# Side-chain changes in a minibinder against a Caulobacterales ABM domain

The starting design was a 65-residue helical minibinder, modelled against a helical stretch and adjoining loop of an ABM domain-containing protein from Caulobacterales.

Target: MTLILAGSIRIAPERLAELRPHLAAQVEGSRGEPGCLAYALSEDPLDLGLIRVFEHFTDAAALEFHRASPHMAAWRAACAALGVHERRMSSFDVSDYREI

Starting design: SDEFRRRFRRGIEELMRGMTPKEQRKLLAEYLEYAQIVRRGGFLEDDDRGWVELVEELAAEYARR

Predicted complex (target, then binder):
């Protein structure tokens, strides 16, 4: 079974430009991990300051590796410094998936 | 939670596997710097508070090695 984590975070719209390099760095680092199948941090096209989160990992061990990585630590620090808030996340166990 | 804290610790220690003690202390010093930024900015979630405390504990432990 694989794991999907999906949700959102918020930042004040006036701080969004400062967040963007950190979004890119976190996505790049996460996509380089063994066991990361997909990773996205995407600005909502209609709700300025809302960032949609999508993460897909091979198993729980891959998620633990991700959470302990250096880029994850840097990401947490950036979020705190820039006032990221309203983190809402759901976890899904996925038994099967395919391109359609 | 205590389970999250144990898993997070194991993950950091796995990342440090094969590093010299000097390399391990340097990595943990960088984590500690980030943890202090998170602490000053307030905690985002309970998991972030647990992460900050664990990094502080690990950094102190490895400094004694």

All structures and binding outcomes described here were predicted computationally, not measured.

The binder's first helix laid Arg7, Phe8, Ile12 and Leu15 along the target between Glu64 and Pro70. From its second helix, Tyr31 hydrogen-bonded to the target backbone, while Tyr34, Ile37 and Val38 covered an alanine-rich target surface running from Ala73 to Ala80. Binder Glu45, in the following loop, met target Arg87, and Asp48 and Trp51 of the third helix engaged target Arg76. Each variant made one change to the best binder so far, the incumbent, and was compared with it.

## L15I

Binder Leu15, which rested against target Phe65 and Pro70 from the first helix, became isoleucine. Computed binding fell sharply, and the complex could not be modelled reliably. Moving the branch point toward the backbone may have disturbed a fit that had little margin in the starting design.

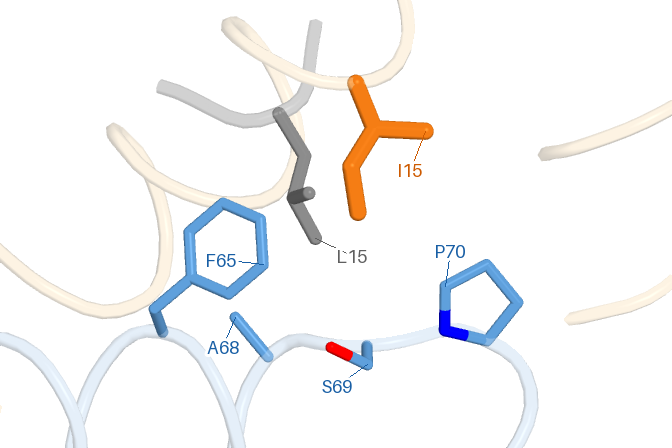
L15I near target Phe65, Ala68, Ser69 and Pro70, with the old side chain gray, the new one orange and target residues blue. The close-ups each come from a single predicted structure, whose polar contacts are dashed; the text counts only contacts that most of the models share.

## V38F

Phenylalanine replaced Val38, a second-helix residue touching target Arg76, Ala77 and Ala80. The result was a large drop in computed binding, with no dependable placement of the binder. The ring probably needed more room than the closely set helices allowed.

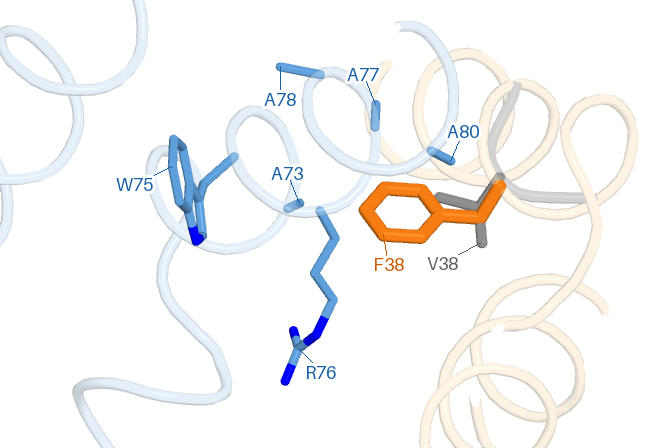
V38F overlaid on the earlier design's pose, with target Ala73, Trp75, Arg76, Ala77, Ala78 and Ala80.

## Y34I

Tyr34, also on the binder's second helix, lay across target Ala73, Ala74 and Ala77 and was changed to isoleucine. Computed binding went down steeply, leaving the binding mode uncertain. Alanines form a shallow surface, which a flat ring plausibly covered better than a short, branched side chain.

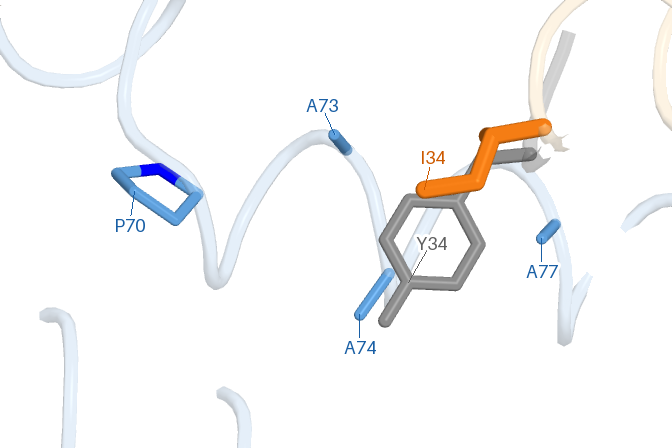
Y34I beside target Pro70, Ala73, Ala74 and Ala77.

## Y34V

Valine took the place of the same tyrosine over the target's alanines. This too lowered computed binding greatly, and no convincing complex emerged. Valine is hydrophobic but smaller even than isoleucine, so it probably could not span the patch.

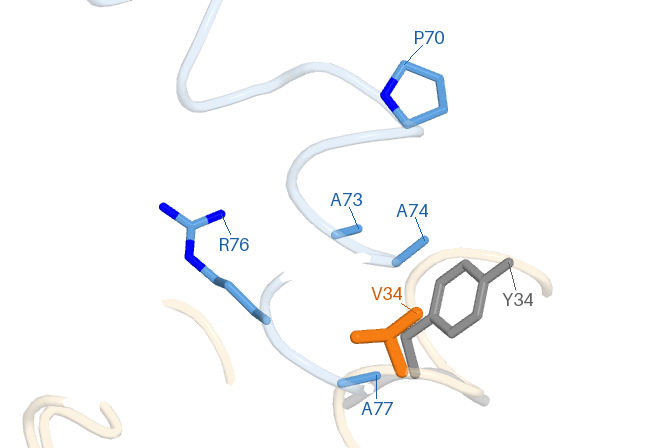
Y34V superimposed on the earlier design's pose, with target Pro70, Ala73, Ala74, Arg76 and Ala77.

## Y34P

Binder Tyr34 was next exchanged for proline, facing the same alanine patch. Computed binding dropped far below the incumbent's, and the binder's position was unresolved. Besides removing the ring, proline lacks the backbone amide hydrogen that a helix uses and may have distorted the second helix.

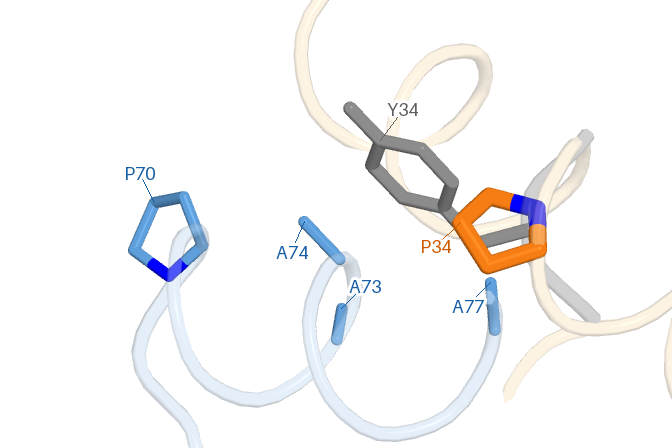
Y34P overlaid on the earlier design's pose, with target Pro70, Ala73, Ala74 and Ala77.

## I37R

Ile37, on the binder's second helix and in contact with target Ala77, became arginine. A large loss of computed binding followed, without a trustworthy model of the interface. An alanine's methyl group offers a charge no partner, so the change likely gave up a nonpolar contact for little in return.

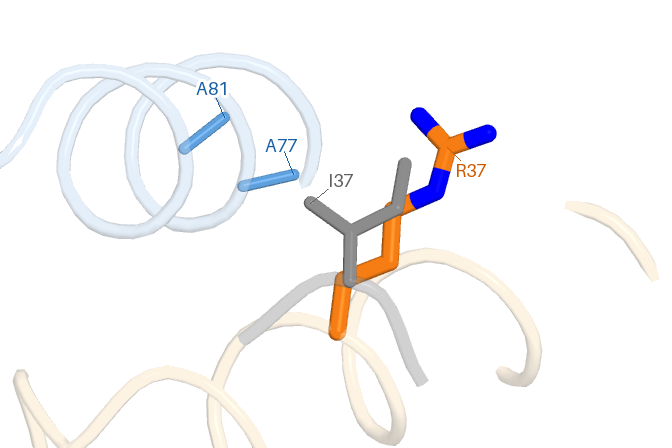
I37R beside target Ala77 and Ala81.

## D47E

Asp47, on the binder's third helix, had no consistent contact with the target and was lengthened to glutamate. Computed binding went up, and this variant became the incumbent.

Glu47 lay against target Arg67 and formed salt bridges with both it and target Arg76. Binder Phe8 also gained contact with Arg76. Since the charge was unchanged, the likely benefit was reach: an extra methylene carried the carboxylate to the arginines.

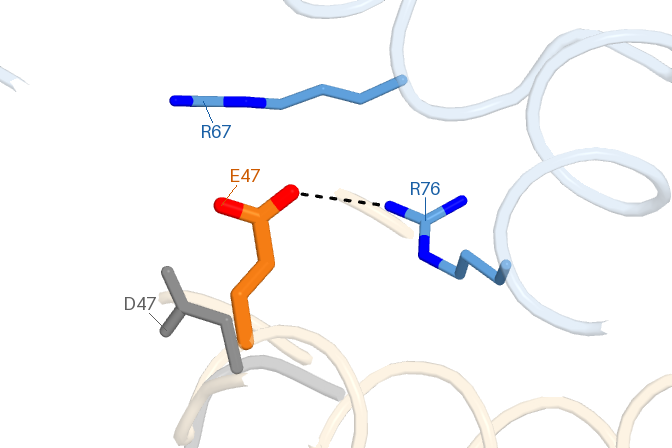
D47E with target Arg67 and Arg76.

## E45K

Lysine replaced binder Glu45, the loop residue that touched target Arg87 and was salt-bridged to it in the incumbent. Computed binding went down heavily, and no reliable arrangement was predicted. Reversing the charge presumably turned attraction into repulsion on an already positive part of the target.

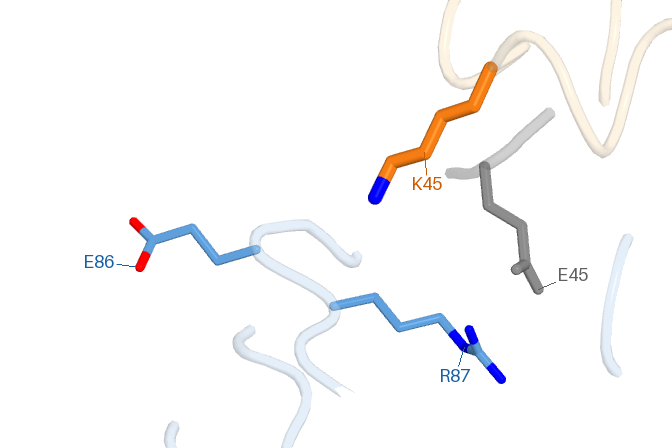
E45K superimposed on the earlier design's pose, with target Glu86 and Arg87.

## V38L

Binder Val38, seated among target Arg76, Ala77 and Ala80, was changed to leucine. The change cut computed binding severely and left the docking in doubt. Together with V38F, this suggested a space that suited valine but could not take a longer side chain, even a nonpolar one.

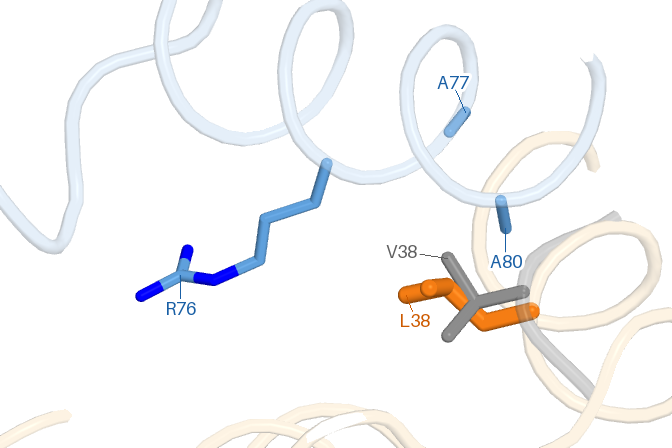
V38L among target Arg76, Ala77 and Ala80.

## G41A

Gly41, late in the binder's second helix, only grazed target Ala80 and became alanine. Computed binding declined. The new methyl group met Ala80, but binder Leu44 lost its contact with target Val84. The added bulk, or the loss of glycine's backbone freedom, may have shifted the following loop.

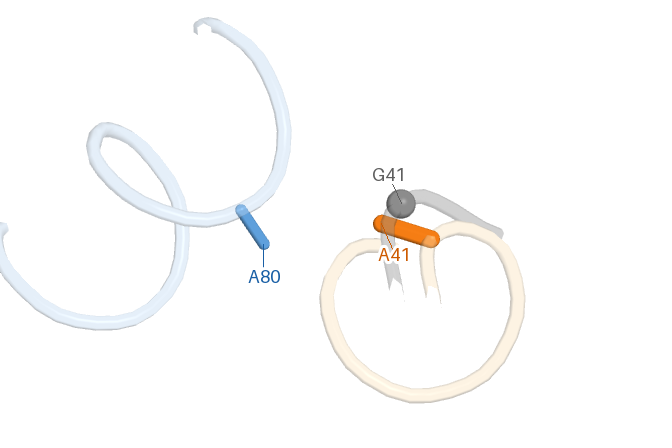
G41A beside target Ala80.

## W51V

Trp51 of the binder's third helix, which covered target Ala73 and Arg76, was reduced to valine. Computed binding fell a long way, with no well-defined complex. An indole can lie across both an alanine and the stem of an arginine, a span that valine probably could not match.

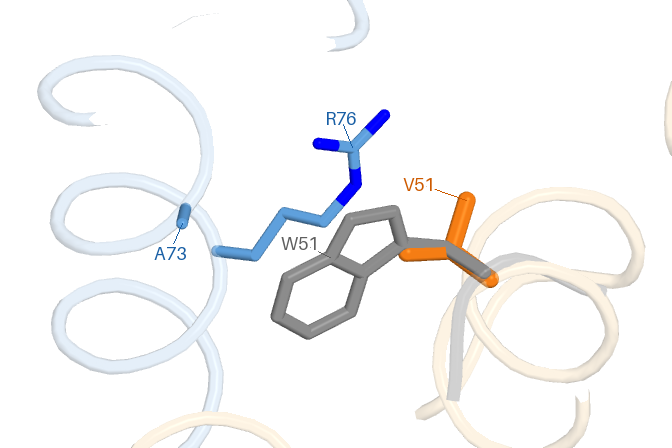
W51V overlaid on the earlier design's pose, with target Ala73 and Arg76.

## W51E

The same tryptophan over target Ala73 and Arg76 became glutamate. Again computed binding was far lower, and the binder could not be placed with confidence. An acid might in principle pair with Arg76, but any such attraction apparently did not replace the ring's broad nonpolar surface.

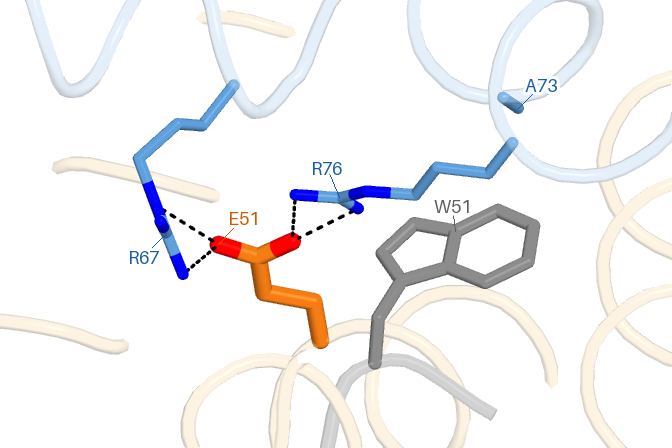
W51E with target Arg67, Ala73 and Arg76.

## Y34W

Tryptophan replaced binder Tyr34 on target Ala73, Ala74 and Ala77. Computed binding plunged, and the predicted complex was unreliable. Aromatic character alone was therefore insufficient. With smaller and larger replacements all losing, the site seemed to depend on tyrosine's particular size and shape, although the role of its hydroxyl was never isolated.

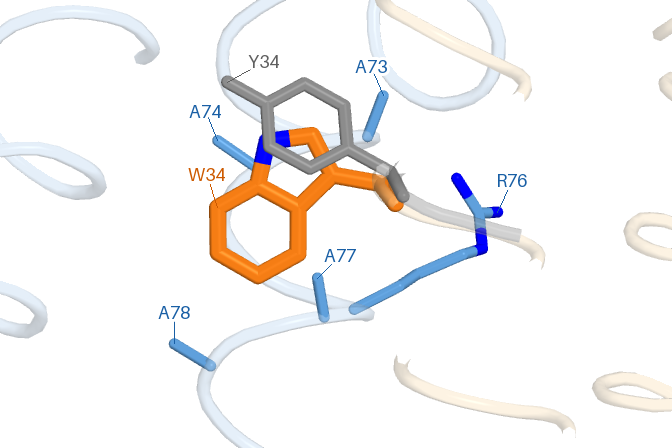
Y34W superimposed on the earlier design's pose, with target Ala73, Ala74, Arg76, Ala77 and Ala78.

## E47Q

Binder Glu47, salt-bridged to target Arg67 and Arg76, became glutamine. This brought a large fall in computed binding and no settled binding mode. Glutamine has glutamate's length without its charge, whereas aspartate had the charge without the length, so the position appeared to need both.

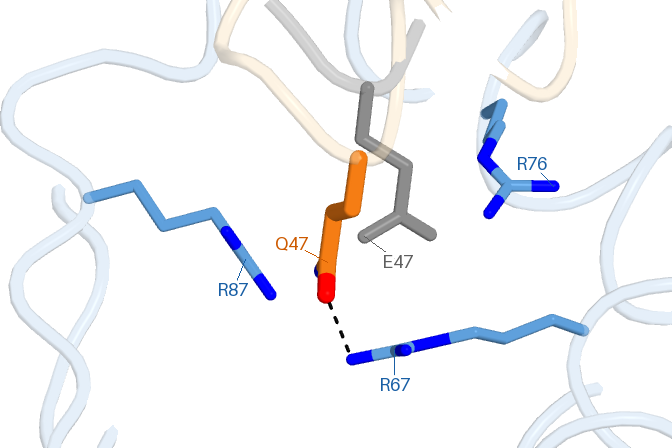
E47Q with target Arg67, Arg76 and Arg87.

## L44H

Leu44, in the binder's loop, lay against target Val84, His85 and Arg87 and was changed to histidine. Computed binding held about level, and the incumbent stayed. His44 made no lasting target contact, and binder Glu45 lost its salt bridge to target Arg87, while binder Leu15 gained contact with target Phe65. These contacts did not readily explain why the losses cost so little.

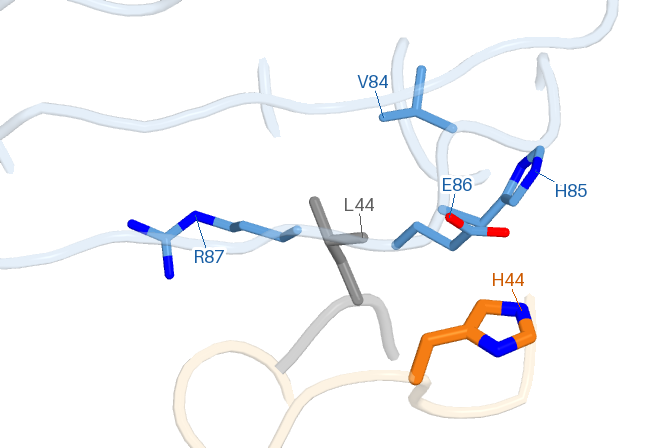
L44H near target Val84, His85, Glu86 and Arg87.

## E45D

Binder Glu45, the loop's salt-bridge partner for target Arg87, was shortened to aspartate. Computed binding rose greatly, and the variant, carrying D47E+E45D, became the incumbent.

Asp45 kept both the contact and the salt bridge with Arg87, and binder Asp48 gained a salt bridge to that same arginine. The shorter acid may have held Arg87 where both carboxylates could reach it. That reading also fitted the loss seen with lysine here.

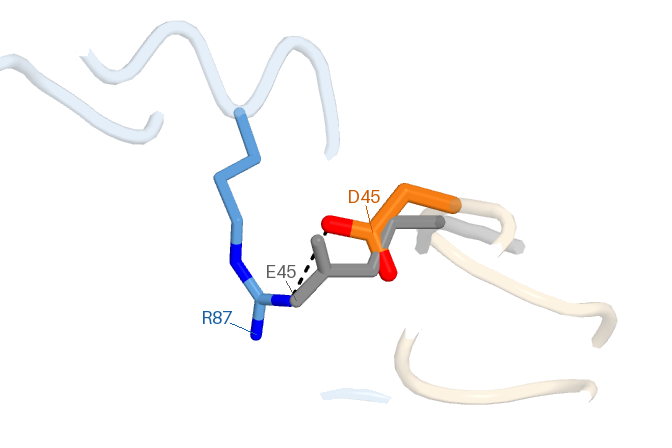
E45D beside target Arg87.

## L15I on D47E+E45D

Binder Leu15, which now touched target Pro70, was again changed to isoleucine. Computed binding was essentially unchanged, and the change was not kept.

Ile15 contacted target Phe65, Ala68, Ser69 and Pro70, and binder Glu14 also reached Phe65. However, binder Ile12 left target Ala68, and binder Tyr31 lost its hydrogen bond to the backbone of target Ser69. Gains and losses may have cancelled. The same change had been very costly in the starting design, so the added salt bridges plausibly let the interface absorb a local rearrangement.

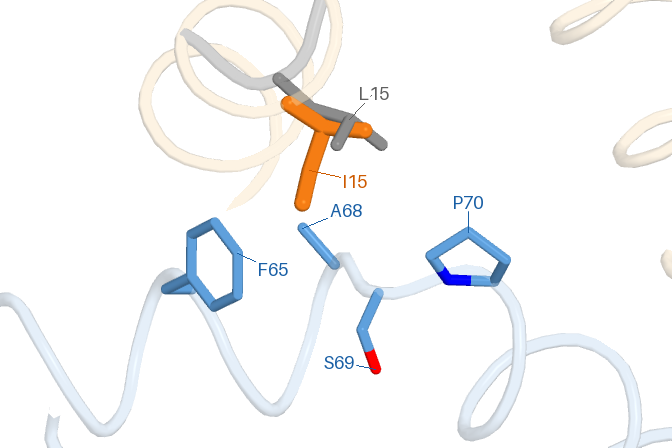
L15I with target Phe65, Ala68, Ser69 and Pro70.

## L44F

Phenylalanine replaced binder Leu44 against target Val84, His85 and Arg87. Computed binding went down, so leucine was retained. Phe44 still touched His85 and Arg87 but not Val84, and binder Asp45 lost its close packing with Arg87. Since histidine had shed Leu44's contacts at little cost, the larger ring more likely hurt by disturbing the neighbouring aspartate, though the two were tried on different incumbents.

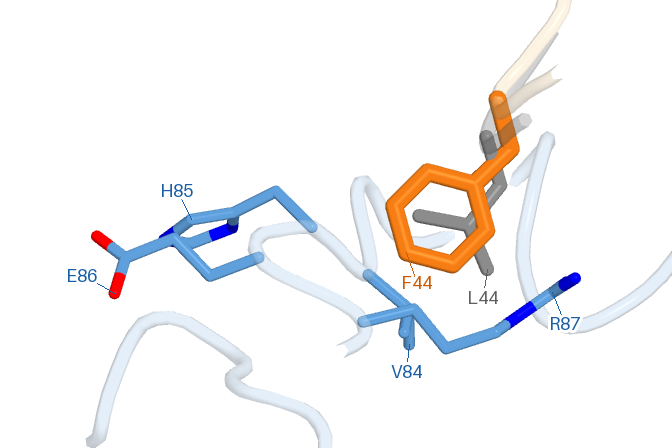
L44F near target Val84, His85, Glu86 and Arg87.

## D47E+E45D and what the target favors

The best design carried D47E+E45D, with a confidently modelled interface and computed binding far above that of the start.

Final design: SDEFRRRFRRGIEELMRGMTPKEQRKLLAEYLEYAQIVRRGGFLDDEDRGWVELVEELAAEYARR

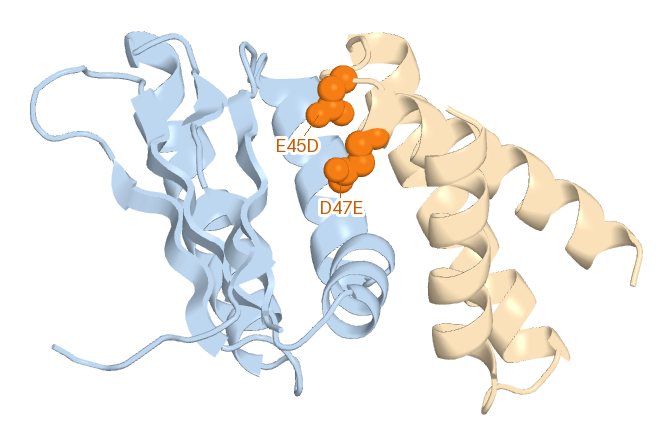
The final complex, with the target pale blue, the binder pale orange and the side chains changed by D47E+E45D as orange spheres.

The predictions favored acids matched in length to the target's arginines: binder Glu47 reaching target Arg67 and Arg76, the shorter binder Asp45 at target Arg87, and binder Asp48 bridging Arg76 and Arg87. Neutralizing position 47 or reversing the charge at 45 was strongly disfavored.

Over the target's alanine-rich helix, they favored closely fitted, largely nonpolar binder side chains: tyrosine at 34, isoleucine at 37, compact valine at 38 and broad tryptophan at 51. Binder Tyr31 supplied hydrogen bonds to the backbone of target Ala68 and Ser69 but was never varied. Binder positions 15 and 44 showed some tolerance, depending on background and replacement, though nothing tried surpassed leucine. The predictions argued against resizing Tyr34, shrinking Trp51, putting arginine at 37, or adding bulk at 38, 41 or 44.